Fitting a nanobody to a Flavobacteriaceae outer membrane beta-barrel

How can a binder cover a surface where aromatic rings lie among charged and polar groups? Burying the rings can pay, but polar groups stripped of water need new partners. That is the problem posed by this target, an outer membrane protein beta-barrel domain-containing protein from Flavobacteriaceae.

Target sequence: MKIFTIILFFTSLSYSQITKNNWLVGGSGNFKTTKTEKLSDGTKPYDDRTIFSFSPNVGYFFYDKLAGGISLSYTYDNIYNQKYQYFGVGPFVRYYFLKTDKQINLFFQGNYYYYQGGGKTQDGNDTGKFHNNGYGFKAGTSVFLNSSVAIELTLDYISNKLNSEFKENTIMAGIGFQIHLEK

Starting nanobody: QVQLVESGGGSVQAGGSLRLSCAASGSTFPIIAAAWFRQAPGKGREGVAVIAGRPYVTDAVKGRFTISQDNAKNTLYLQMNSLKPEDTAMYYCAAIGLFQSGRGGFDPSDYHYWGQGTQVTVSS

This is the structural model for those sequences.
């Protein structure tokens, strides 16, 4: 039967999206809210802190399961009713732990970021420009929907340098997608 | 690298008014919260007023003290009216930067940057 033969050919496709020479093009987002302090009289002077990030990326598999590339980032941070935006760029390295033929895989990623940003006070006045740097780690699971597209769920750790003595560390949950381009 | 410099302290009779100023300079990232603290002789440092988007004062000074800031956020003010002898203290300006973990309340341990203080003395 010709129809059954065609169906069998489609079911024989293998998962090889993380092999050497493939490309990784996608993006991820994370969202976090943090409760702000209540005063001793029970009043809550400020809204909860909200952080939203979106990070597109392009990577290349130099070896099976090992990719490196560049990511951009945009971060919105609403703290004490003041709004800040940061734009970042930096390299990343990603490694997948399971075999190349798995539909569900685990990965770990390291990032370095250089950020520039600015903000506005509650009254709409500019806070001026600033720059910073940081690094991050991402642990996640990739769920391959087909030979090209994966969805990811992650836990993201970000460490931003404040000055020589102080750093800010943040943990956020993330979701993303990756388009794997085979060569 | 952030420097906070207080001014406007002095001596005044009970019922009088003073206006404290705090000038900030040298920050490489935004100051997101600022506050006035005070320390009377033999006492711990206590919060008086905080501004982080919106101003708040403690119950001890509610209705008498007002915290405000310049539109450019380079100068913090504390307007002190109806002063009492119990308001006598060294007054300190404090601040939190954007990438610091402080919560912008009345806990001194949340504030990273501090001024050297200005003395306020209220005579009966």

All structures and binding effects here come from computational prediction, not laboratory measurement. Residues are numbered sequentially along each chain, not by an antibody scheme. Each step changes the running best, initially the starting nanobody, and is compared with it. CDR1, CDR2 and CDR3 are the nanobody's binding loops.

Q: True or false: Phe29Leu in CDR1 with Ala52Asp in CDR2 changes predicted binding very little.

A: True, so the running best stays. Leu29 keeps the old ring's contact with target Leu162 and adds Asn132. Asp52 still meets target Tyr80 but loses alanine's contact and backbone hydrogen bond with Tyr46. Gains and losses may cancel.

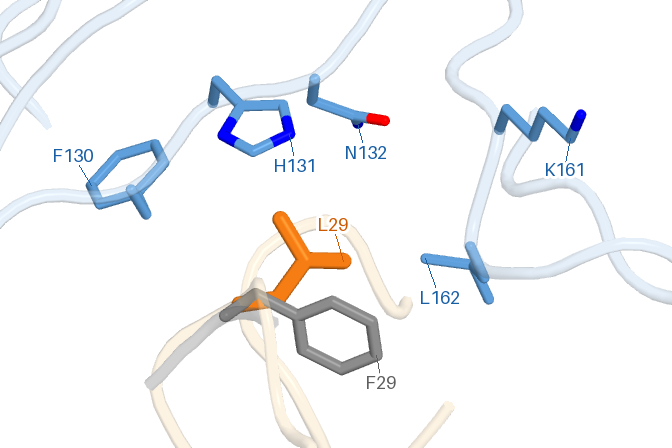
Phe29Leu near target Phe130, Asn132 and Leu162, with the old side chain gray, the new one orange and target residues blue. Each close-up shows one of several predicted models, with close polar atoms joined by dashes; the description keeps to bonds found in a majority of the models.

Q: How would binding shift with Ile32Lys in CDR1 and Tyr56Arg in CDR2?

A: It is predicted to weaken, and both are dropped. Ile32 lies against target Ile79, Tyr80 and Tyr84, and Tyr56 against target Leu39 and Pro45. The variant cannot be placed reliably. Charge plausibly suits neither greasy patch, though either change could be responsible.

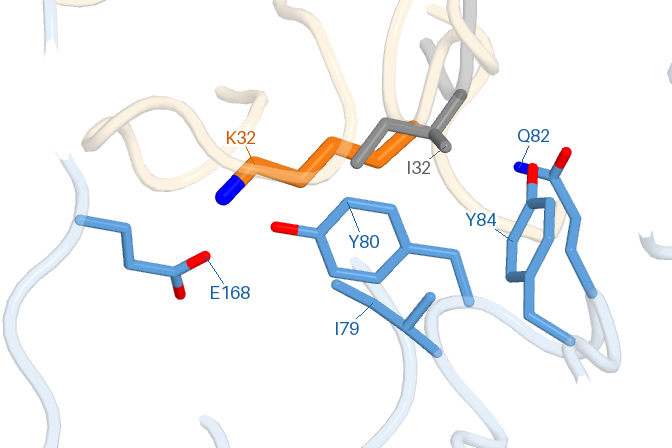
Ile32Lys near target Ile79, Tyr80, Gln82 and Tyr84.

Q: If we introduce Ile31His in CDR1, should we expect improvement?

A: No, expect a decline, so isoleucine stays. It only grazes target Gln82 and Tyr84, yet histidine leaves the binder's placement uncertain. Such faint contacts do not explain the loss.

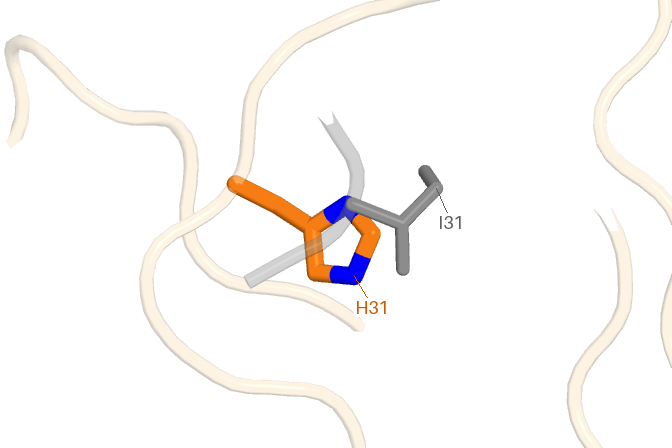
Ile31His, with no target residue close enough to draw.

Q: Briefly: Pro30Val in CDR1 with His112Trp in CDR3, and binding?

A: The pair impairs predicted binding and is discarded. Pro30 rests on target Tyr84, Thr127 and Phe130, and His112 on target Phe166. No dependable pose emerges, so lost proline rigidity and excess tryptophan bulk both remain possible causes.

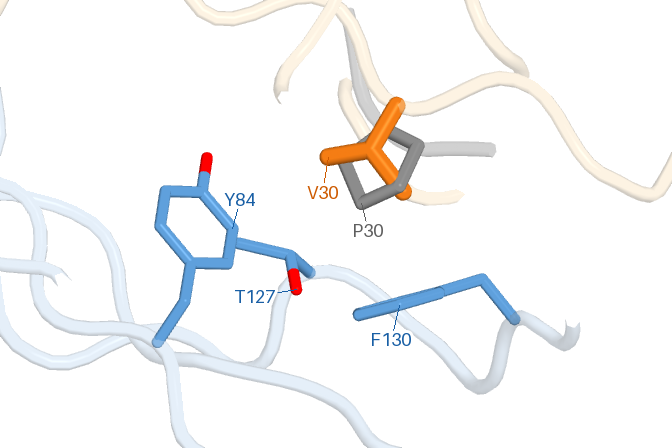
Pro30Val near target Tyr84, Thr127 and Phe130.

Q: True or false: Asp110Glu in CDR3 changes predicted binding very little.

A: True, and aspartate stays. It sits near the like charge of target Glu37, whereas glutamate has no persistent target contact. That repulsion may be minor, or its relief offset by binder Arg54 losing a backbone hydrogen bond to target Gln122.

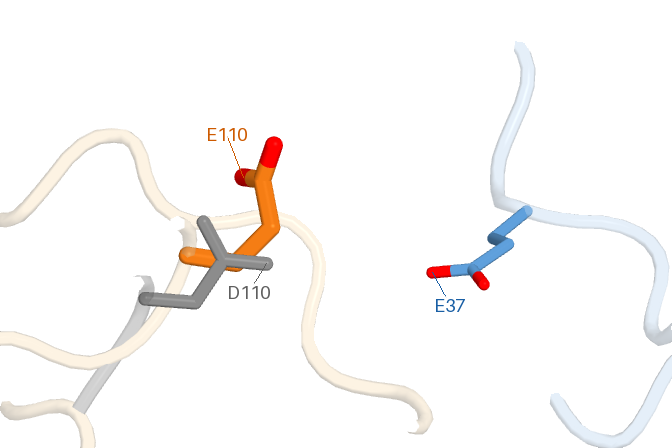
Asp110Glu near target Glu37.

Q: How would binding shift with Ala52Ser in CDR2 and Leu98Phe in CDR3?

A: The model expects it to weaken, so neither is kept. Ala52 adjoins target Tyr46 and Tyr80, while Leu98 nestles among target Tyr84, Tyr86 and Phe130. The variant's pose is unresolved. A ring may crowd that cluster, but serine's share is unknown.

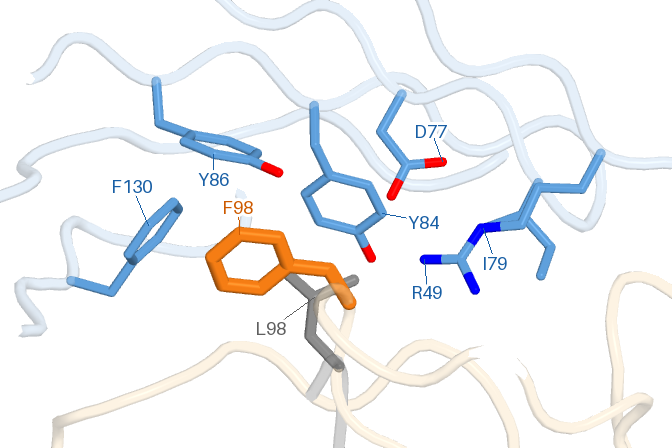
Leu98Phe near target Tyr84, Tyr86 and Phe130.

Q: If we introduce Gly53Gln in CDR2, should we expect improvement?

A: No, a decline is expected, and glycine stays. It brushes target Tyr80, Gln82 and Gln122, and with glutamine no convincing pose appears. The loop may need glycine's small size or backbone freedom.

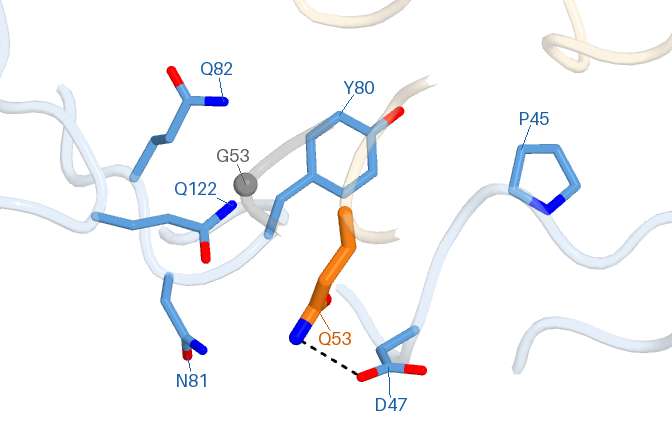
Gly53Gln near target Tyr80, Gln82 and Gln122.

Q: Briefly: His112Leu in CDR3 and binding?

A: It improves predicted binding and enters the running best. Both residues touch target Phe166, but nonpolar leucine is probably easier to bury against that ring. Elsewhere, binder Tyr56 gains a hydrogen bond to the backbone of target Tyr46, while binder Arg54 loses its bond to that residue.

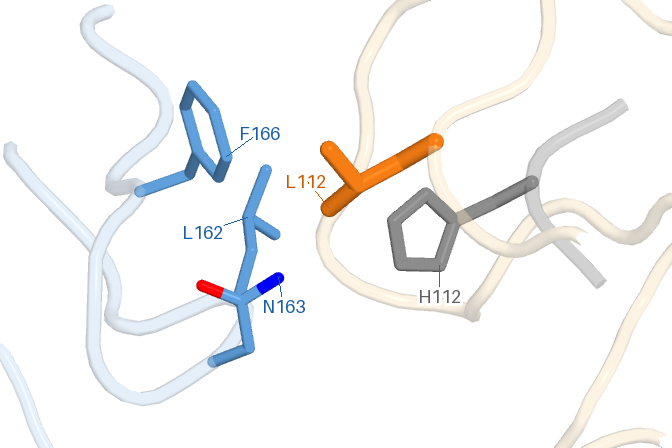
His112Leu near target Leu162, Asn163 and Phe166.

Q: True or false: Phe29Leu in CDR1 with Gly105Tyr in CDR3 changes predicted binding very little.

A: False; predicted binding improves, and both are carried forward. Gly105 hardly reaches target Pro45, whereas tyrosine spreads across Glu37, Leu39, Pro45, Tyr46 and Tyr80. Leu29 retains target Asn132 and Leu162 and adds Phe130. The pose shifts, restoring backbone hydrogen bonds from binder Ala52 and Arg54 to target Tyr46. Filling empty space with a ring is an appealing explanation, though neither change is tested alone.

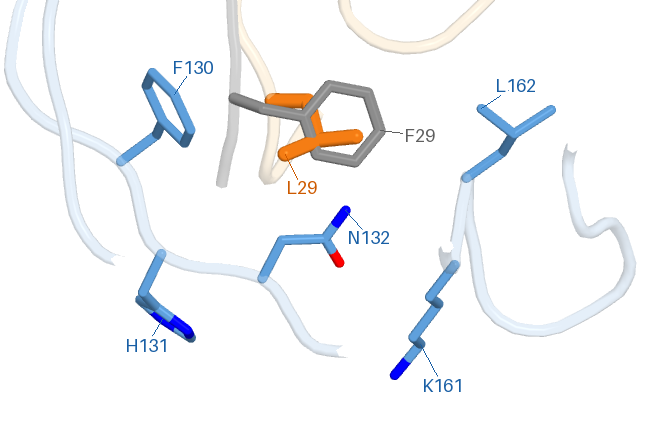
Phe29Leu near target Phe130, Asn132 and Leu162.

Q: How would binding shift with Ile32Val in CDR1 and Gly97Thr in CDR3?

A: It is predicted to strengthen, and both join the running best. Valine preserves isoleucine's contacts with target Ile79, Tyr80 and Tyr84 and its backbone hydrogen bond to Gln82. Neither residue at binder position 97 steadily touches the target, so the contacts leave this gain unexplained.

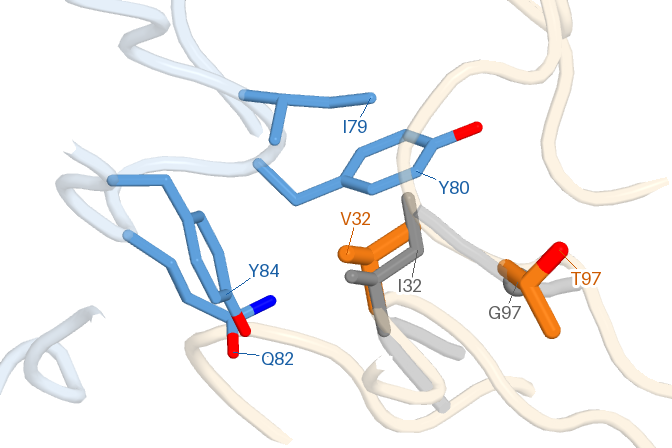
Ile32Val and Gly97Thr, with target Ile79, Tyr80, Gln82 and Tyr84.

Q: If we introduce Phe106Lys in CDR3, should we expect improvement?

A: No, expect no meaningful change, so phenylalanine stays. Lysine keeps the backbone hydrogen bond to target Glu37 and gives up contact with Leu39, instead lying along Glu37 and bonding to the backbone of Lys38. The exchange appears roughly even.

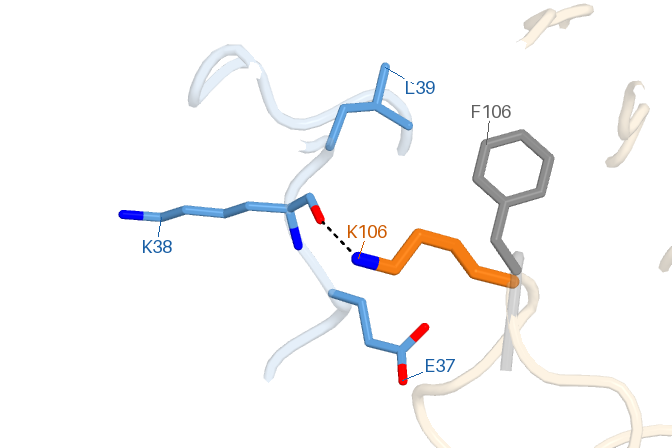
Phe106Lys near target Glu37, Lys38 and Leu39.

Q: Briefly: Gly53Arg in CDR2 and binding?

A: It sharply impairs predicted binding and is rejected. Where glycine makes only glancing contacts, arginine reaches target Asn81 and forms a salt bridge with Asp47. However, binder Ala52 and Arg54 lose their backbone hydrogen bonds to target Tyr46. As with glutamine, a long side chain seems to disturb this loop.

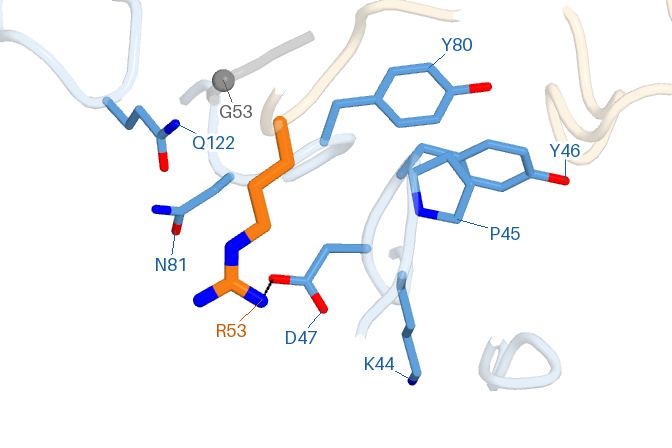
Gly53Arg near target Tyr46, Asp47, Asn81 and Gln122.

Q: True or false: Tyr56Trp in CDR2 with Tyr105Ser in CDR3 changes predicted binding very little.

A: False; predicted binding deteriorates, and both tyrosines stay. Trp56 keeps target Pro45 but trades Leu39 for Thr43. Ser105 retains none of tyrosine's broad contact or its hydrogen bonds to target Glu37. That vacancy is the likelier cause, although the pairing prevents a firm verdict.

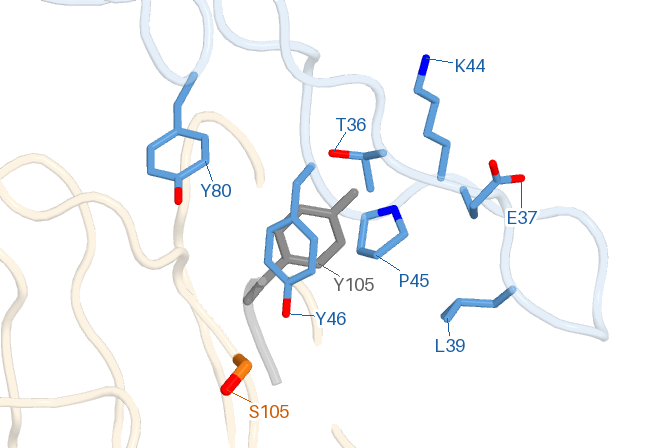
Tyr105Ser near target Glu37, Leu39, Pro45, Tyr46 and Tyr80.

Q: How would binding shift with Ile96Thr in CDR3?

A: It is predicted to weaken greatly, so isoleucine remains. It scarcely meets target Tyr80, yet the threonine variant has no trustworthy pose. That contact explains little; isoleucine may instead support the binder's own loop.

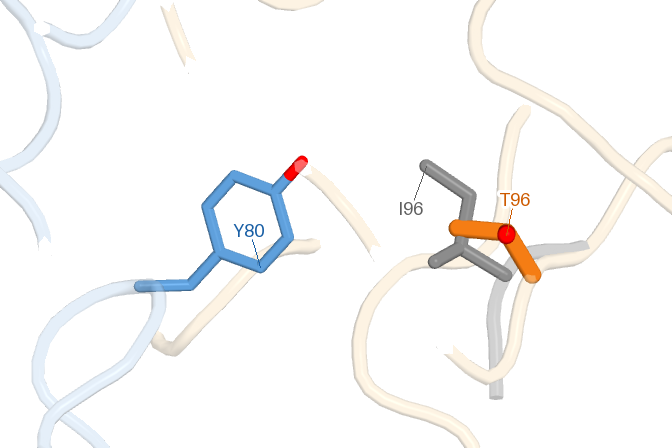
Ile96Thr near target Tyr80, with the variant laid onto the earlier design's pose.

Q: If we introduce Arg103Ser and Phe106Tyr in CDR3, should we expect improvement?

A: No, expect much the same binding, and neither is adopted. Arg103 touches target Thr34 and bonds backbone to backbone with Glu37, while serine touches Thr36 and bonds to the backbone of Lys35. Tyr106 keeps target Leu39 but loses the backbone bond to Glu37. This stretch seems to accept alternative partners.

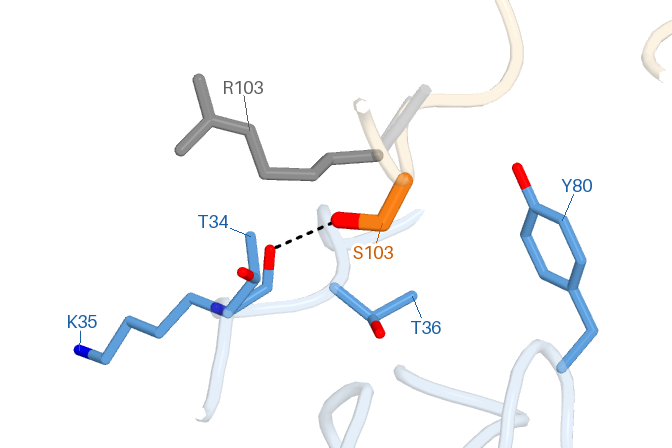
Arg103Ser near target Thr34, Lys35 and Thr36.

Q: Briefly: Arg54Ile in CDR2 with Phe99Tyr in CDR3, and binding?

A: The pair severely impairs predicted binding and is dropped. Arg54 hydrogen-bonds to target Tyr46 and Gln122, and Phe99 sits among target Tyr86, Tyr115, Phe130, Asn132 and Asn160. The variant cannot be positioned with confidence. Losing arginine's polar reach or burying a new hydroxyl could each be costly.

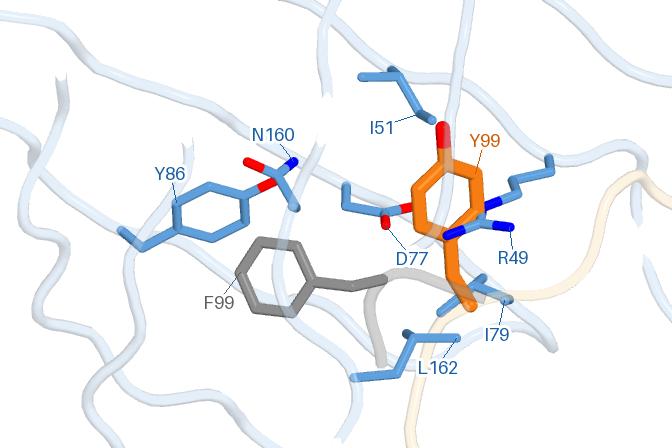
Phe99Tyr near target Tyr86, Asn160 and Leu162, with the variant laid onto the earlier design's pose.

Q: True or false: Leu29Ile with Pro30Ser in CDR1 changes predicted binding very little.

A: False; predicted binding falls steeply, and neither is kept. The pose shifts, and binder position 29 leaves target Asn132 and Leu162 for Gly128, Lys129 and Phe130. Serine loses proline's hold on target Tyr84 and Phe130. Both variants lacking Pro30 decline, suggesting that it matters, but each carries another change.

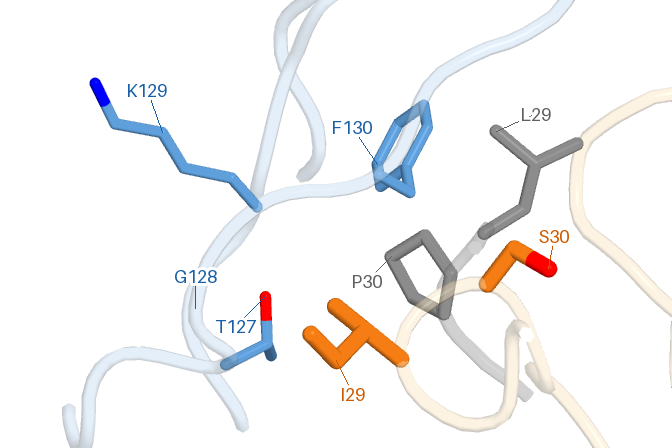
Leu29Ile and Pro30Ser near target Thr127, Gly128, Lys129 and Phe130, with the old binder laid onto the new pose.

Q: How would binding shift with Leu98Met in CDR3?

A: It is predicted to weaken greatly, so leucine stays. Leu98 fits against target Tyr84 and Phe130, while methionine yields no reliable pose. Both are hydrophobic, so leucine's compact, branched shape probably matters, consistent with the earlier phenylalanine variant.

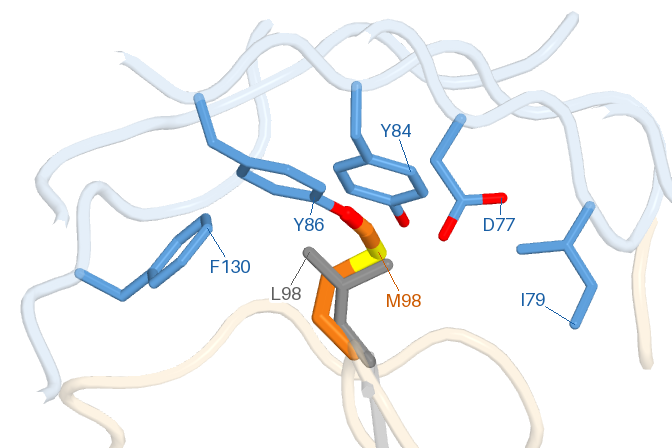
Leu98Met near target Tyr84, Tyr86 and Phe130.

The best design overall carries Phe29Leu, Ile32Val, Gly97Thr, Gly105Tyr and His112Leu. Its predicted binding is far better than the starting nanobody's, with moderate confidence in the modelled interface.

Final nanobody: QVQLVESGGGSVQAGGSLRLSCAASGSTLPIVAAAWFRQAPGKGREGVAVIAGRPYVTDAVKGRFTISQDNAKNTLYLQMNSLKPEDTAMYYCAAITLFQSGRGYFDPSDYLYWGQGTQVTVSS

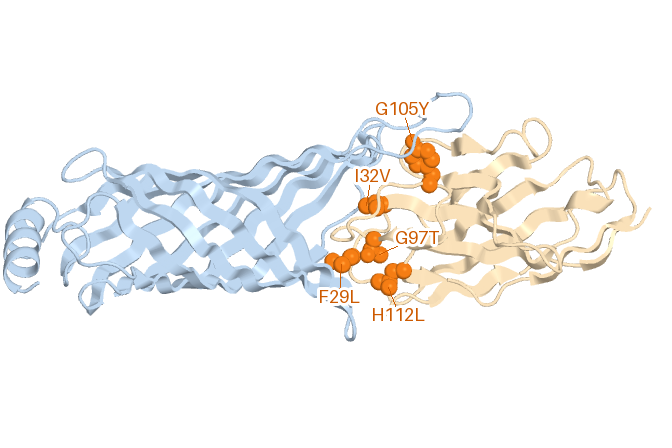
The final complex, with the target pale blue, the binder pale orange and side chains that differ from the start as orange spheres.

What does this target want? The predictions favor closely fitted nonpolar side chains on its aromatic strands: binder Leu98 and Pro30 against target Tyr84 and Phe130, binder Phe99 beside target Tyr86, binder Val32 against target Ile79 and Tyr80, and binder Leu29 and Leu112 around target Leu162 and Phe166. On the target's loop from Glu37 to Tyr46, they favor a broad ring such as binder Tyr105, with binder Gly53 between the hydrogen-bonding Ala52 and Arg54. Support is most direct for Gly53, Leu98 and Leu112, which are tested singly, as are Ile31 and Ile96, both worth keeping despite their scant contact.

Binder positions 103, 106 and 110 appear more forgiving. The predictions argue against long side chains at 53, polar replacements at 31 and 96, swapping out leucine at 98 and, less certainly, charge at 32 or 56 and a small residue at 105.